# A nanobody against a TrkA domain protein, swap by swap

A lone tryptophan marked the site on this TrkA domain protein, at the edge of a patch of strands rich in valine and leucine. Nothing here was measured: the structures were predicted, and every verdict on binding was computed from their interfaces.

Target: MSWPDTPEGASPEGRTGVLLVGTRGGDGPGEVLLRIRGGTETYRAYSEVPLPKGATVLVVEERPHRAVDVVAWTDPFPHS

Starting nanobody: EVQLLESGGGEVQPGGSLRLSCAASGFTSINSTLSWYRQAPGKQREWVSVINVGDLTGYAESVKGRFTISRDNAKNTLYLQMSSLRAEDTAVYYCVRTDYILIGGRVRKFTYWGQGTLVTVKP

Folding the sequences together gives this model.
């Protein structure tokens, strides 16, 4: 019997995360840690500007093969 | 409303310099990026450079080391300092703002373009 269950609707888009490996802009991806599907998962992260390790990012689009496009992100509504 | 107005274009000799400016007005977002794009005659529009609110920058390979993007937050003005200009830099240059907004878990992207300013590098 196979294990086939995959959570439906668990898109990385709109989630924030922290870069484990900085991005190099057009020169290559980094790695982002996302909280998704009740746990954490690592995705390859692409961005237009180089972003350093430890930067907070927003996932703006999913790519094939566990990759995402990210932008630097500051929470516009910090905790009150 | 967001409005972008480029200036500073003109004619220049090879090896020369120009500084482009873009006056930005309207809504300001802490998660915006500002970019320069260009379109040469008969060619597709291409990305040139980008700066984010944290002043991190990116450049197309064809302009690295020759172009510098910067901005003045107090004046809401984006700049592109161009030096060592070459004939292939001849193009209309556009100021572009991209805003990312998170609404109900969905990302909305809004892109705003200026009218462009012509840079001509004489052969």
């Amino acid at each position: 019997m196979s294990w086939p269950d995959t959570p439906e609707g668990a898109s990385p888009e709109g989630r924030t995360g922290v870069l484990l490996v900085g991005t190099r802009g057009g020169d290559g991806p980094g790695e982002v840690l996302l909280r998704i599907r009740g746990g954490t998962e690592t995705y390859r992260a692409y961005s237009e500007v180089p972003l350093p390790k430890g930067a907070t990012v927003l996932v703006v689009e999913e790519r094939p093969h566990r990759a995402v496009d990210v932008v630097a992100w500051t929470d516009p509504f910090p905790h009150s | 409303e967001v409005q972008l107005l480029e200036s500073g274009g003109g004619e220049v000799q090879p090896g020369g310099s120009l500084r482009l400016s873009c006056a930005a007005s309207g809504f300001t977002s802490i998660n915006s990026t500002l970019s320069w794009y260009r379109q040469a005659p008969g060619k597709q529009r291409e990305w040139v450079s980008v700066i984010n609110v944290g002043d991190l920058t990116g450049y197309a390979e064809s302009v690295k080391g020759r172009f510098t993007i910067s901005r003045d937050n107090a004046k809401n003005t984006l700049y592109l300092q161009m030096s060592s200009l070459r004939a292939e830099d001849t193009a209309v240059y556009y100021c572009v703002r991209t805003d990312y907004i998170l609404i109900g878990g969905r990302v909305r992207k809004f892109t705003y373009w200026g009218q462009g300013t012509l840079v001509t590098v004489k052969p």

Numbering ran sequentially along each chain, with no antibody scheme. At the outset, the binder's CDR1 lay against target Trp73, Thr74 and Pro76, its CDR2 against the target loop carrying Glu48 and Val49, and its CDR3 across target Glu13, Gly14, Leu58, Val60, Val71 and Trp73. Each mutant was built on the current lead, initially this design.

## 1. Val50→His/Asn52→Trp

In CDR2, Val50 rested on target Glu48 and Val49, while Asn52 grazed target Val49, Leu51 and Ala72. The pair of swaps was expected to weaken binding and was dropped. Trp52 reached Leu51 and Ala72, but His50 kept only Val49, and the binder shifted, breaking the salt bridge from its Lys64 to target Asp27. The added bulk probably did not fit the original pose.

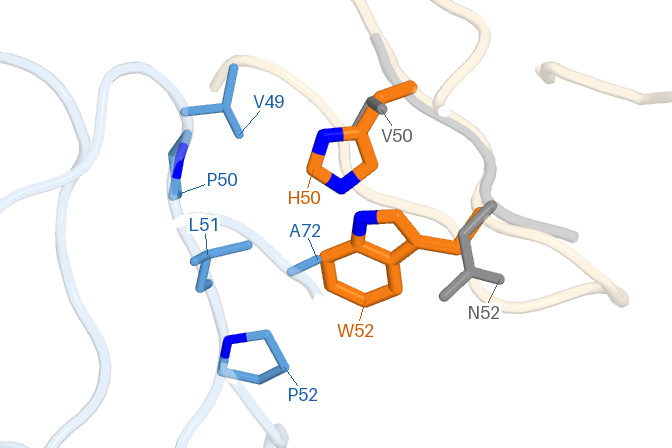
Val50→His/Asn52→Trp near target Val49, Leu51 and Ala72 (blue), with old side chains gray, new ones orange and the old binder overlaid on the new pose. Only one of the repeated predictions is pictured each time, with dashes for its possible hydrogen bonds; some don't hold up in repeat predictions, and the text doesn't count them.

## 2. Thr33→Leu/Thr98→Lys

Neither Thr33 in CDR1 nor Thr98 in CDR3 had a steady contact. The binder bearing both swaps outperformed the current lead in the prediction and replaced it. Leu33 leaned on target Glu48, and Lys98 formed a salt bridge with it. A glutamate offers both a short hydrocarbon stem and a charged tip, so either longer side chain may have helped.

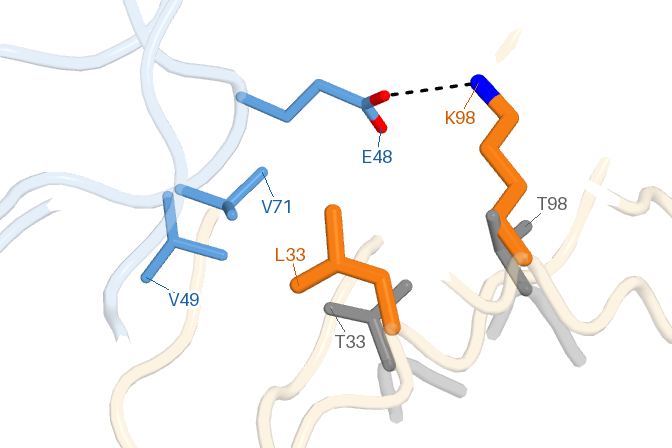
Thr33→Leu/Thr98→Lys with target Glu48, Val49 and Val71.

## 3. Ile30→Pro/Arg108→Pro

Here two prolines were examined, replacing CDR1 Ile30, which touched target Thr74, and CDR3 Arg108, which had no regular partner. Modelled binding was diminished. The pose moved, Pro30 left Thr74, and binder Asn31 lost its hydrogen bond to the Thr74 backbone. Proline restricts the main chain and may have distorted either loop.

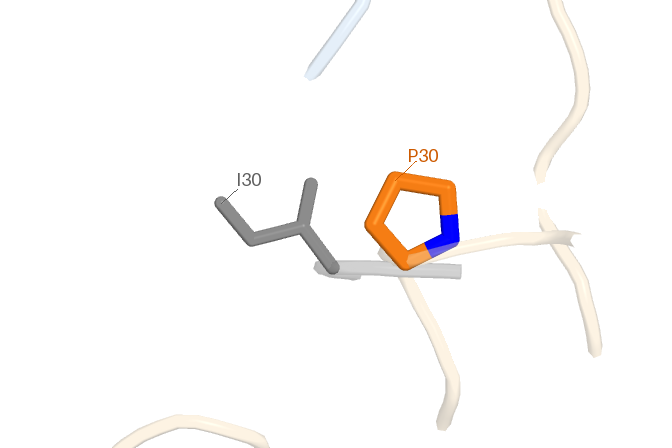
Ile30→Pro, with the old binder overlaid on the new pose.

## 4. Ile30→Pro/Phe110→Tyr

Binder Ile30, on target Thr74, was swapped again, now with CDR3 Phe110, which made no lasting contact. Once both swaps were in the sequence, predicted affinity was about unchanged, and the current lead stayed. Pro30 held Thr74, and Tyr110 found no partner. Proline thus seemed tolerable here, casting suspicion on Pro108 in the previous mutant.

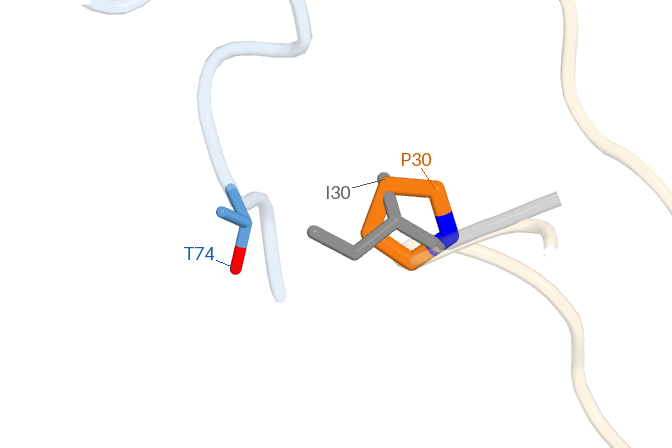
Ile30→Pro beside target Thr74.

## 5. Leu56→Val/Leu102→Asp

CDR2 Leu56 skimmed the target loop from Val49 to Pro52, and CDR3 Leu102 sat on target Gly14. These swaps yielded a far looser binder in the prediction. No reliable pose emerged, so contacts could not explain the loss, though a carboxylate would plausibly be costly to bury on so nonpolar a surface.

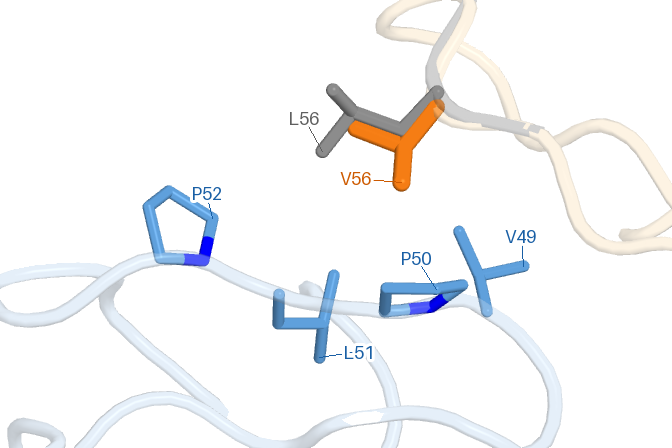
Leu56→Val, placed on the earlier pose, beside target Val49 to Pro52.

## 6. Leu102→Ile/Gly105→Leu

Within CDR3, Leu102 lay on target Gly14, and Gly105 brushed target Glu13 and Gly14. In this mutant, the modelled interaction was disfavoured. Ile102 met target Leu58 and Trp73 instead, Leu105 only grazed Glu13, and binder Leu56 settled onto target Val49 and Leu51. These contacts did not account for the decline.

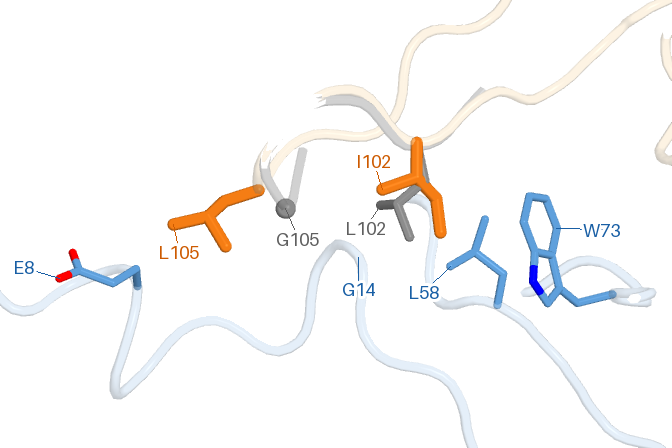
Leu102→Ile/Gly105→Leu with target Gly14, Leu58 and Trp73.

## 7. Asn52→Phe/Gly105→Lys

In the current lead, Asn52 rested against target Val49, and Gly105 lay lightly by target Glu13 and Gly14. The swaps were expected to weaken binding greatly. Phe52 traded Val49 for target Leu51, and Lys105 came near target Arg15. Charge repulsion, an oversized ring or both may have outweighed new contacts from binder Asn31 and Trp47.

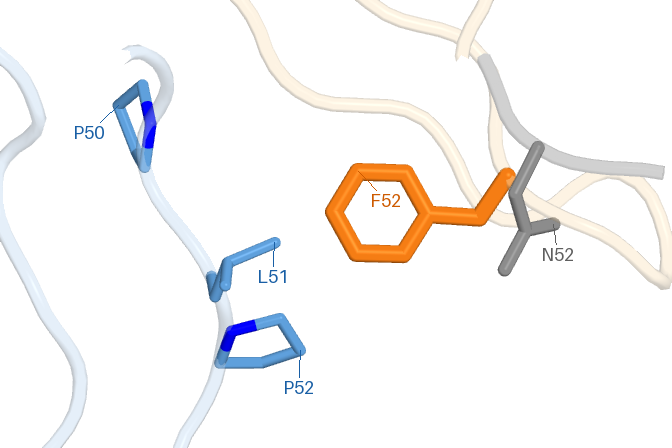
Asn52→Phe near target Pro50, Leu51 and Pro52, with the old binder overlaid on the new pose.

## 8. Leu56→Tyr/Gly58→Ser

In CDR2, Leu56 made only glancing contact with target Val49 to Pro52, as did Gly58 with target Pro50. The binder bearing these swaps was predicted to outperform the current lead, and both were carried forward. Tyr56 lay against Val49 and Pro52, Ser58 grazed target Glu48 and Val49, and binder Leu102 gained target Leu58. Aromatic rings sit well on proline, a plausible reason, although the serine's share was not isolated.

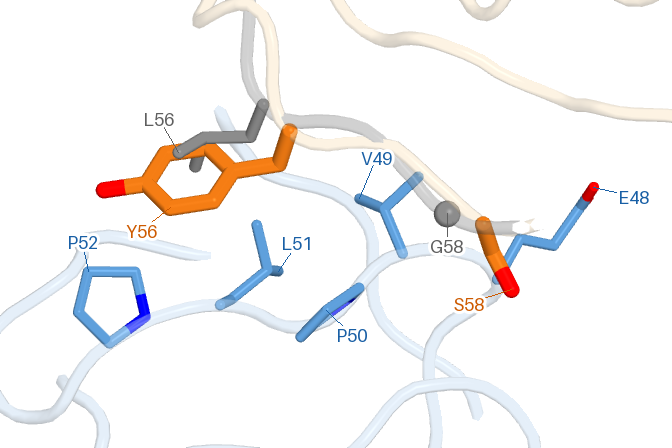
Leu56→Tyr/Gly58→Ser along target Glu48 to Pro52.

## 9. Gly105→Tyr/Val107→Arg

Here two CDR3 swaps were examined: Gly105 had hardly reached target Glu13 and Gly14, whereas Val107 had nestled among target Glu13, Leu58 and Val60. Computed binding was sharply diminished. Without a trustworthy pose, the cause remained a guess, but a long, charged arginine seemed ill suited to the valine's largely nonpolar seat.

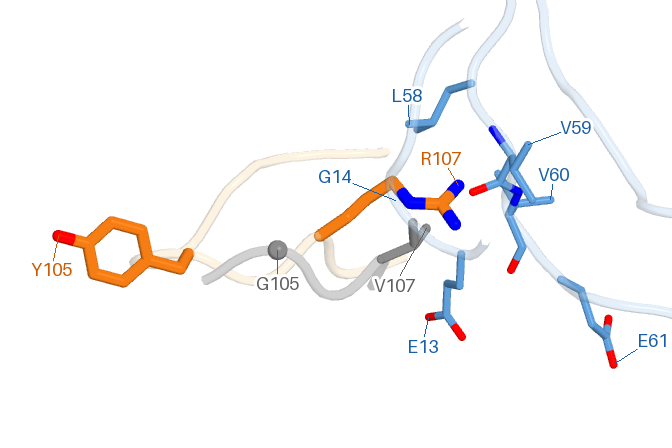
Gly105→Tyr/Val107→Arg, placed on the earlier pose, near target Glu13, Gly14, Leu58 and Val60.

## 10. Tyr56→Leu/Val107→Ile

Binder Tyr56 spanned target Val49 and Pro52, and binder Val107 touched target Glu13, Leu58 and Val60. With both swaps in place, predicted affinity was much lower. Leu56 kept Val49 but lost Pro52, while Ile107 kept Leu58 and Val60 but lost Glu13. Both replacements were hydrophobic, suggesting that shape mattered too.

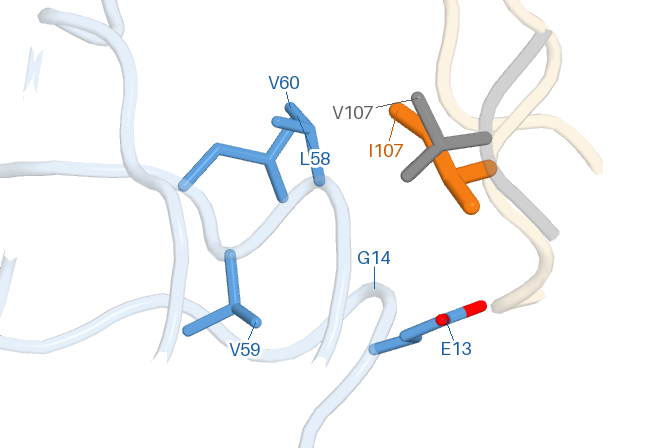
Val107→Ile with target Glu13, Leu58 and Val60.

## 11. Asn31→Tyr/Lys98→Arg

CDR1 Asn31 lay on target Trp73 and hydrogen-bonded to the target's Thr74 backbone, while CDR3 Lys98 paired with target Glu48. The swaps gave a much looser modelled binder. Arg98 preserved the salt bridge. Tyr31 touched target Leu58, Val71 and Trp73 but lacked the hydrogen bond, and binder Leu102 and Val107 both came off Leu58, with Leu102 also leaving Trp73. The ring may have crowded out CDR3.

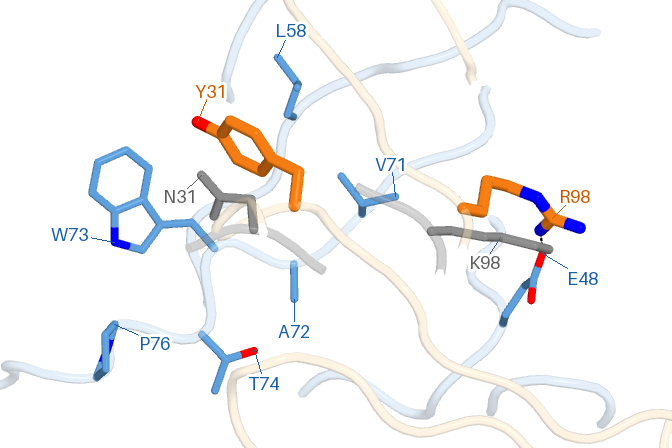
Asn31→Tyr/Lys98→Arg with target Glu48, Leu58, Val71, Trp73 and Thr74.

## 12. Asn52→Trp/Ser58→His

In CDR2, Asn52 contacted target Val49, and Ser58 skimmed target Glu48 and Val49. The computed interaction was strongly disfavoured in this mutant. Trp52 spread over target Val49, Leu51, Val71 and Ala72, and His58 met target Val49 and Pro50. However, binder Leu33 and Val50 lost Glu48, and binder Tyr56 lost Val49. The rings apparently made their contacts at the expense of more useful ones.

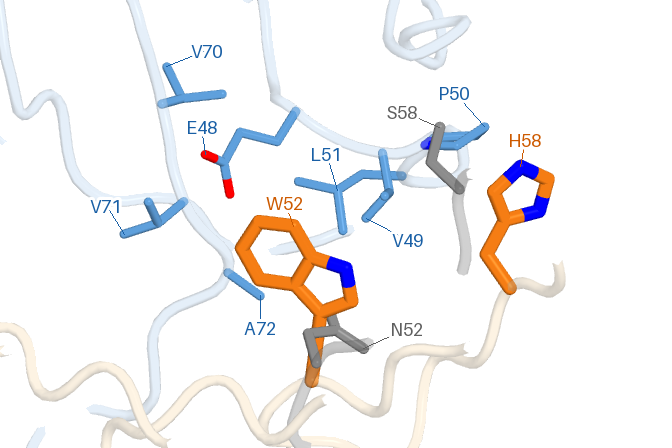
Asn52→Trp/Ser58→His with target Glu48 to Leu51, Val71 and Ala72.

## 13. Tyr56→Trp/Leu102→Ile

Binder Tyr56 covered target Val49 and Pro52, and binder Leu102 bridged target Gly14, Leu58 and Trp73. These swaps were expected to weaken binding severely. Trp56 exchanged Val49 for target Leu51, and Ile102 merely brushed Gly14 and Leu58. Binder Arg106 gained a salt bridge to target Glu13, but packing around target Glu48 and Val49 thinned. A larger ring and a relocated branch may each have spoiled the fit.

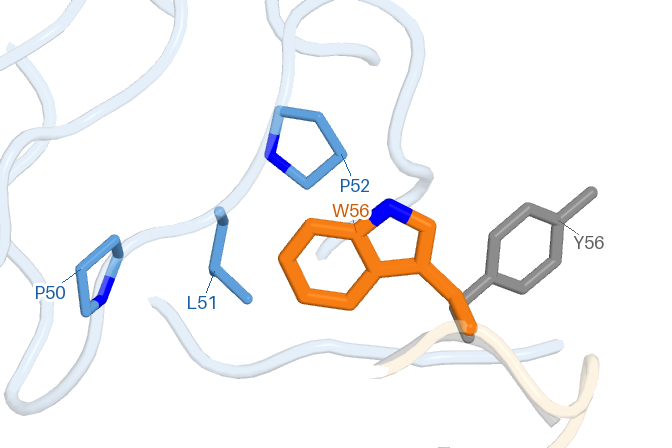
Tyr56→Trp near target Pro50, Leu51 and Pro52, with the old binder overlaid on the new pose.

## 14. Asn31→Val/Phe110→Tyr

Binder Asn31 held target Trp73 and the Thr74 backbone, while binder Phe110 had no steady partner. The mutant fell far short of the current lead in predicted binding. Val31 touched target Val71 and Trp73 without the hydrogen bond, and binder Ile30 and Leu102 lost contacts. Since Tyr110 had been tolerated in mutant 4, the valine was the likelier cause.

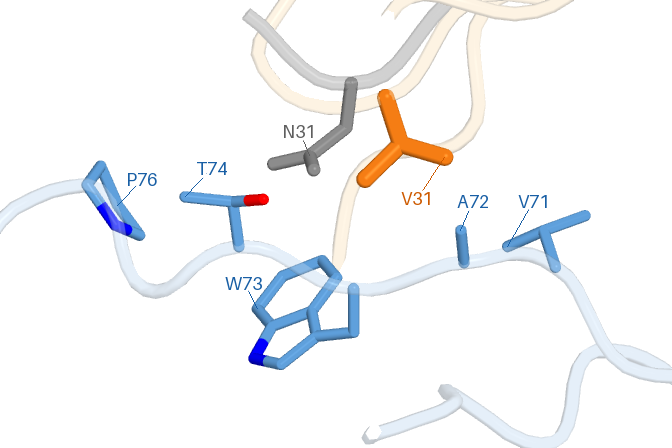
Asn31→Val with target Val71, Trp73 and Thr74.

## 15. Thr28→Ala/Asn52→Asp

Here the swaps fell on CDR1 Thr28, which had no stable contact, and CDR2 Asn52, which touched target Val49. Modelled binding was greatly diminished. Ala28 remained free, Asp52 kept Val49, and binder Val53 gained target Ala72, so the contacts offered no explanation. Stripping water from a new charge among nonpolar residues was one possible cost.

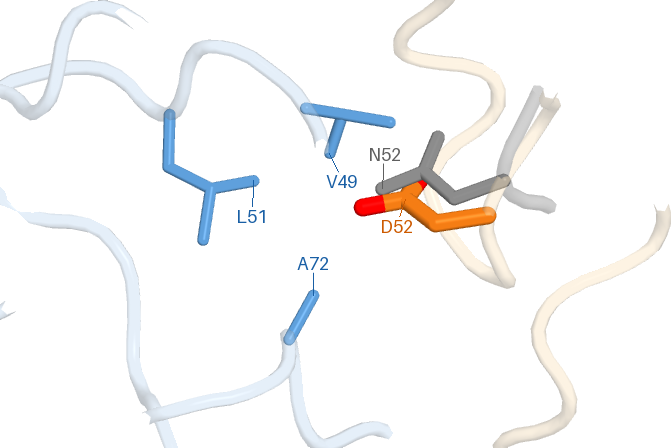
Asn52→Asp with target Val49, Leu51 and Ala72.

## 16. Ile30→Pro/Leu33→Pro

In CDR1, Ile30 rested on target Thr74 and Pro76, and Leu33 on target Glu48. Once both were proline, predicted affinity was far lower. Neither proline held the target, and despite some gains in CDR2, binder Leu102 left target Leu58 and Trp73. Pro30 had been tolerated once, so Pro33, or two prolines together, probably bent the loop.

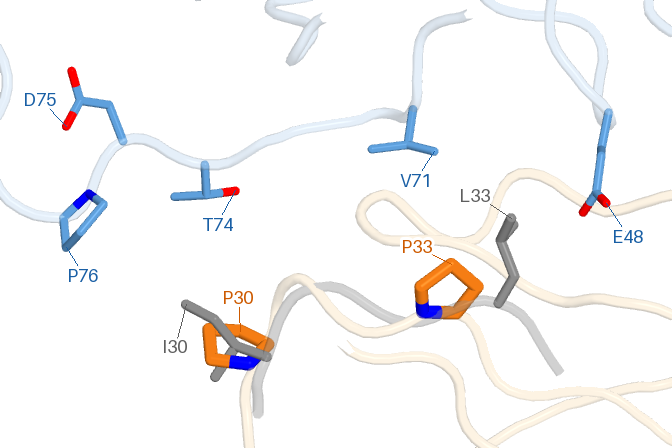
Ile30→Pro/Leu33→Pro with target Glu48, Thr74 and Pro76.

## 17. Asn31→His/Val107→Met

Binder Asn31 engaged target Trp73 and Thr74, and binder Val107 sat among target Glu13, Leu58 and Val60. Together the swaps were predicted to yield a far looser binder. His31 kept Trp73 but not the hydrogen bond, Met107 lost Glu13, and binder Ile30 slipped off Thr74. Both sites seemed to prefer their smaller occupants, though the effects could not be separated.

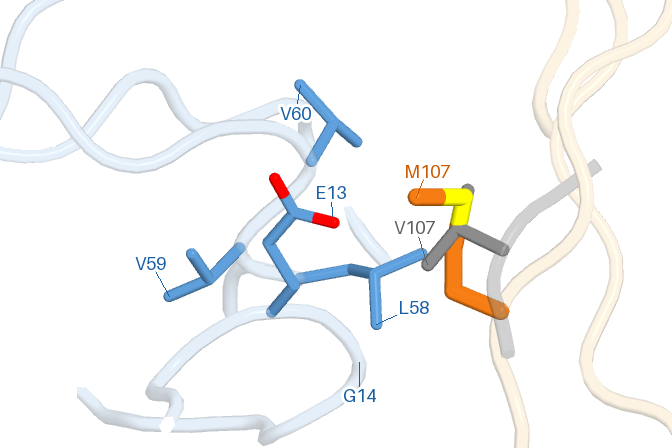
Val107→Met with target Glu13, Leu58 and Val60.

## 18. Leu33→Arg/Ile51→Met

CDR1 Leu33 leaned on target Glu48, and CDR2 Ile51 scarcely reached target Val49. With these swaps, the modelled interaction was heavily disfavoured. There was no dependable pose to interpret. Arginine might have paired with Glu48, but it may instead have crowded or repelled binder Lys98, and the methionine could have disturbed the nanobody's own packing.

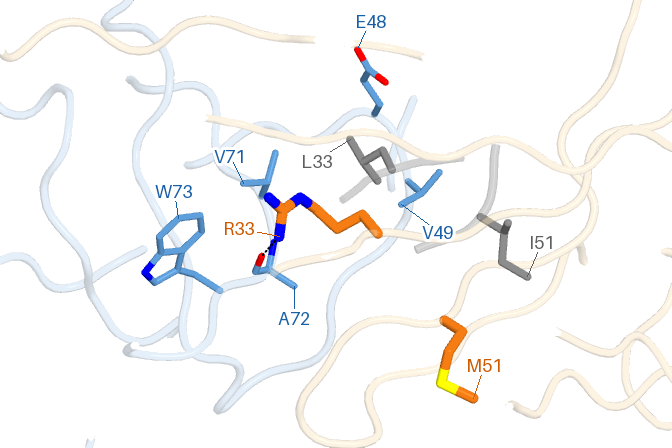
Leu33→Arg/Ile51→Met with target Glu48, Val49, Val71 and Trp73.

## The final design and what the target wanted

The best design was mutant 8, carrying Thr33→Leu/Leu56→Tyr/Gly58→Ser/Thr98→Lys. Its predicted binding was far better than that of the start, and its interface was modelled with moderate confidence.

Final nanobody: EVQLLESGGGEVQPGGSLRLSCAASGFTSINSLLSWYRQAPGKQREWVSVINVGDYTSYAESVKGRFTISRDNAKNTLYLQMSSLRAEDTAVYYCVRKDYILIGGRVRKFTYWGQGTLVTVKP

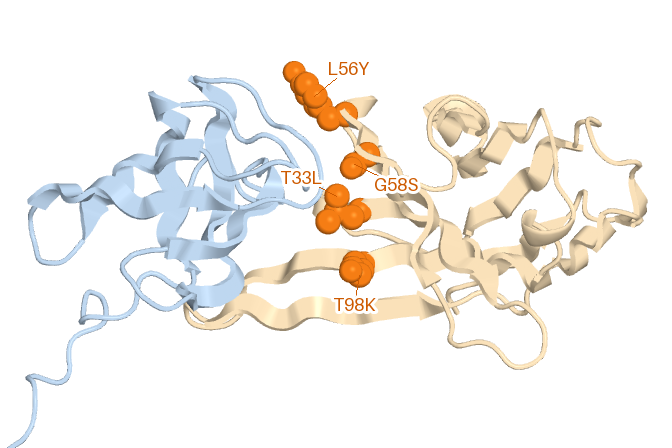
The final complex, with the target pale blue, the binder pale orange and the side chains that differ from the start as orange spheres.

Along the target loop from Glu48 to Pro52, the predictions favoured a binder with Leu33 and Val50 against the glutamate, a positive Lys98 pairing with its charge, a small, neutral Asn52 on Val49, and a Tyr56 ring spanning Val49 and Pro52. Near target Trp73, they favoured binder Asn31 with its hydrogen bond to the Thr74 backbone, flanked by a nonpolar residue such as Ile30. Over the target's hydrophobic strands, they favoured binder Leu102 and a compact Val107, alongside Tyr100, which was never varied.

Because swaps came in pairs, the warnings for single positions remained inferences. The predictions argued against rings or an acid at binder position 52, losing the hydrogen bond at 31, proline or arginine at 33, larger residues in place of Gly105, and charge or even altered shape at 102 and 107. Above all, they favoured side chains that reached the target without dislodging their neighbours.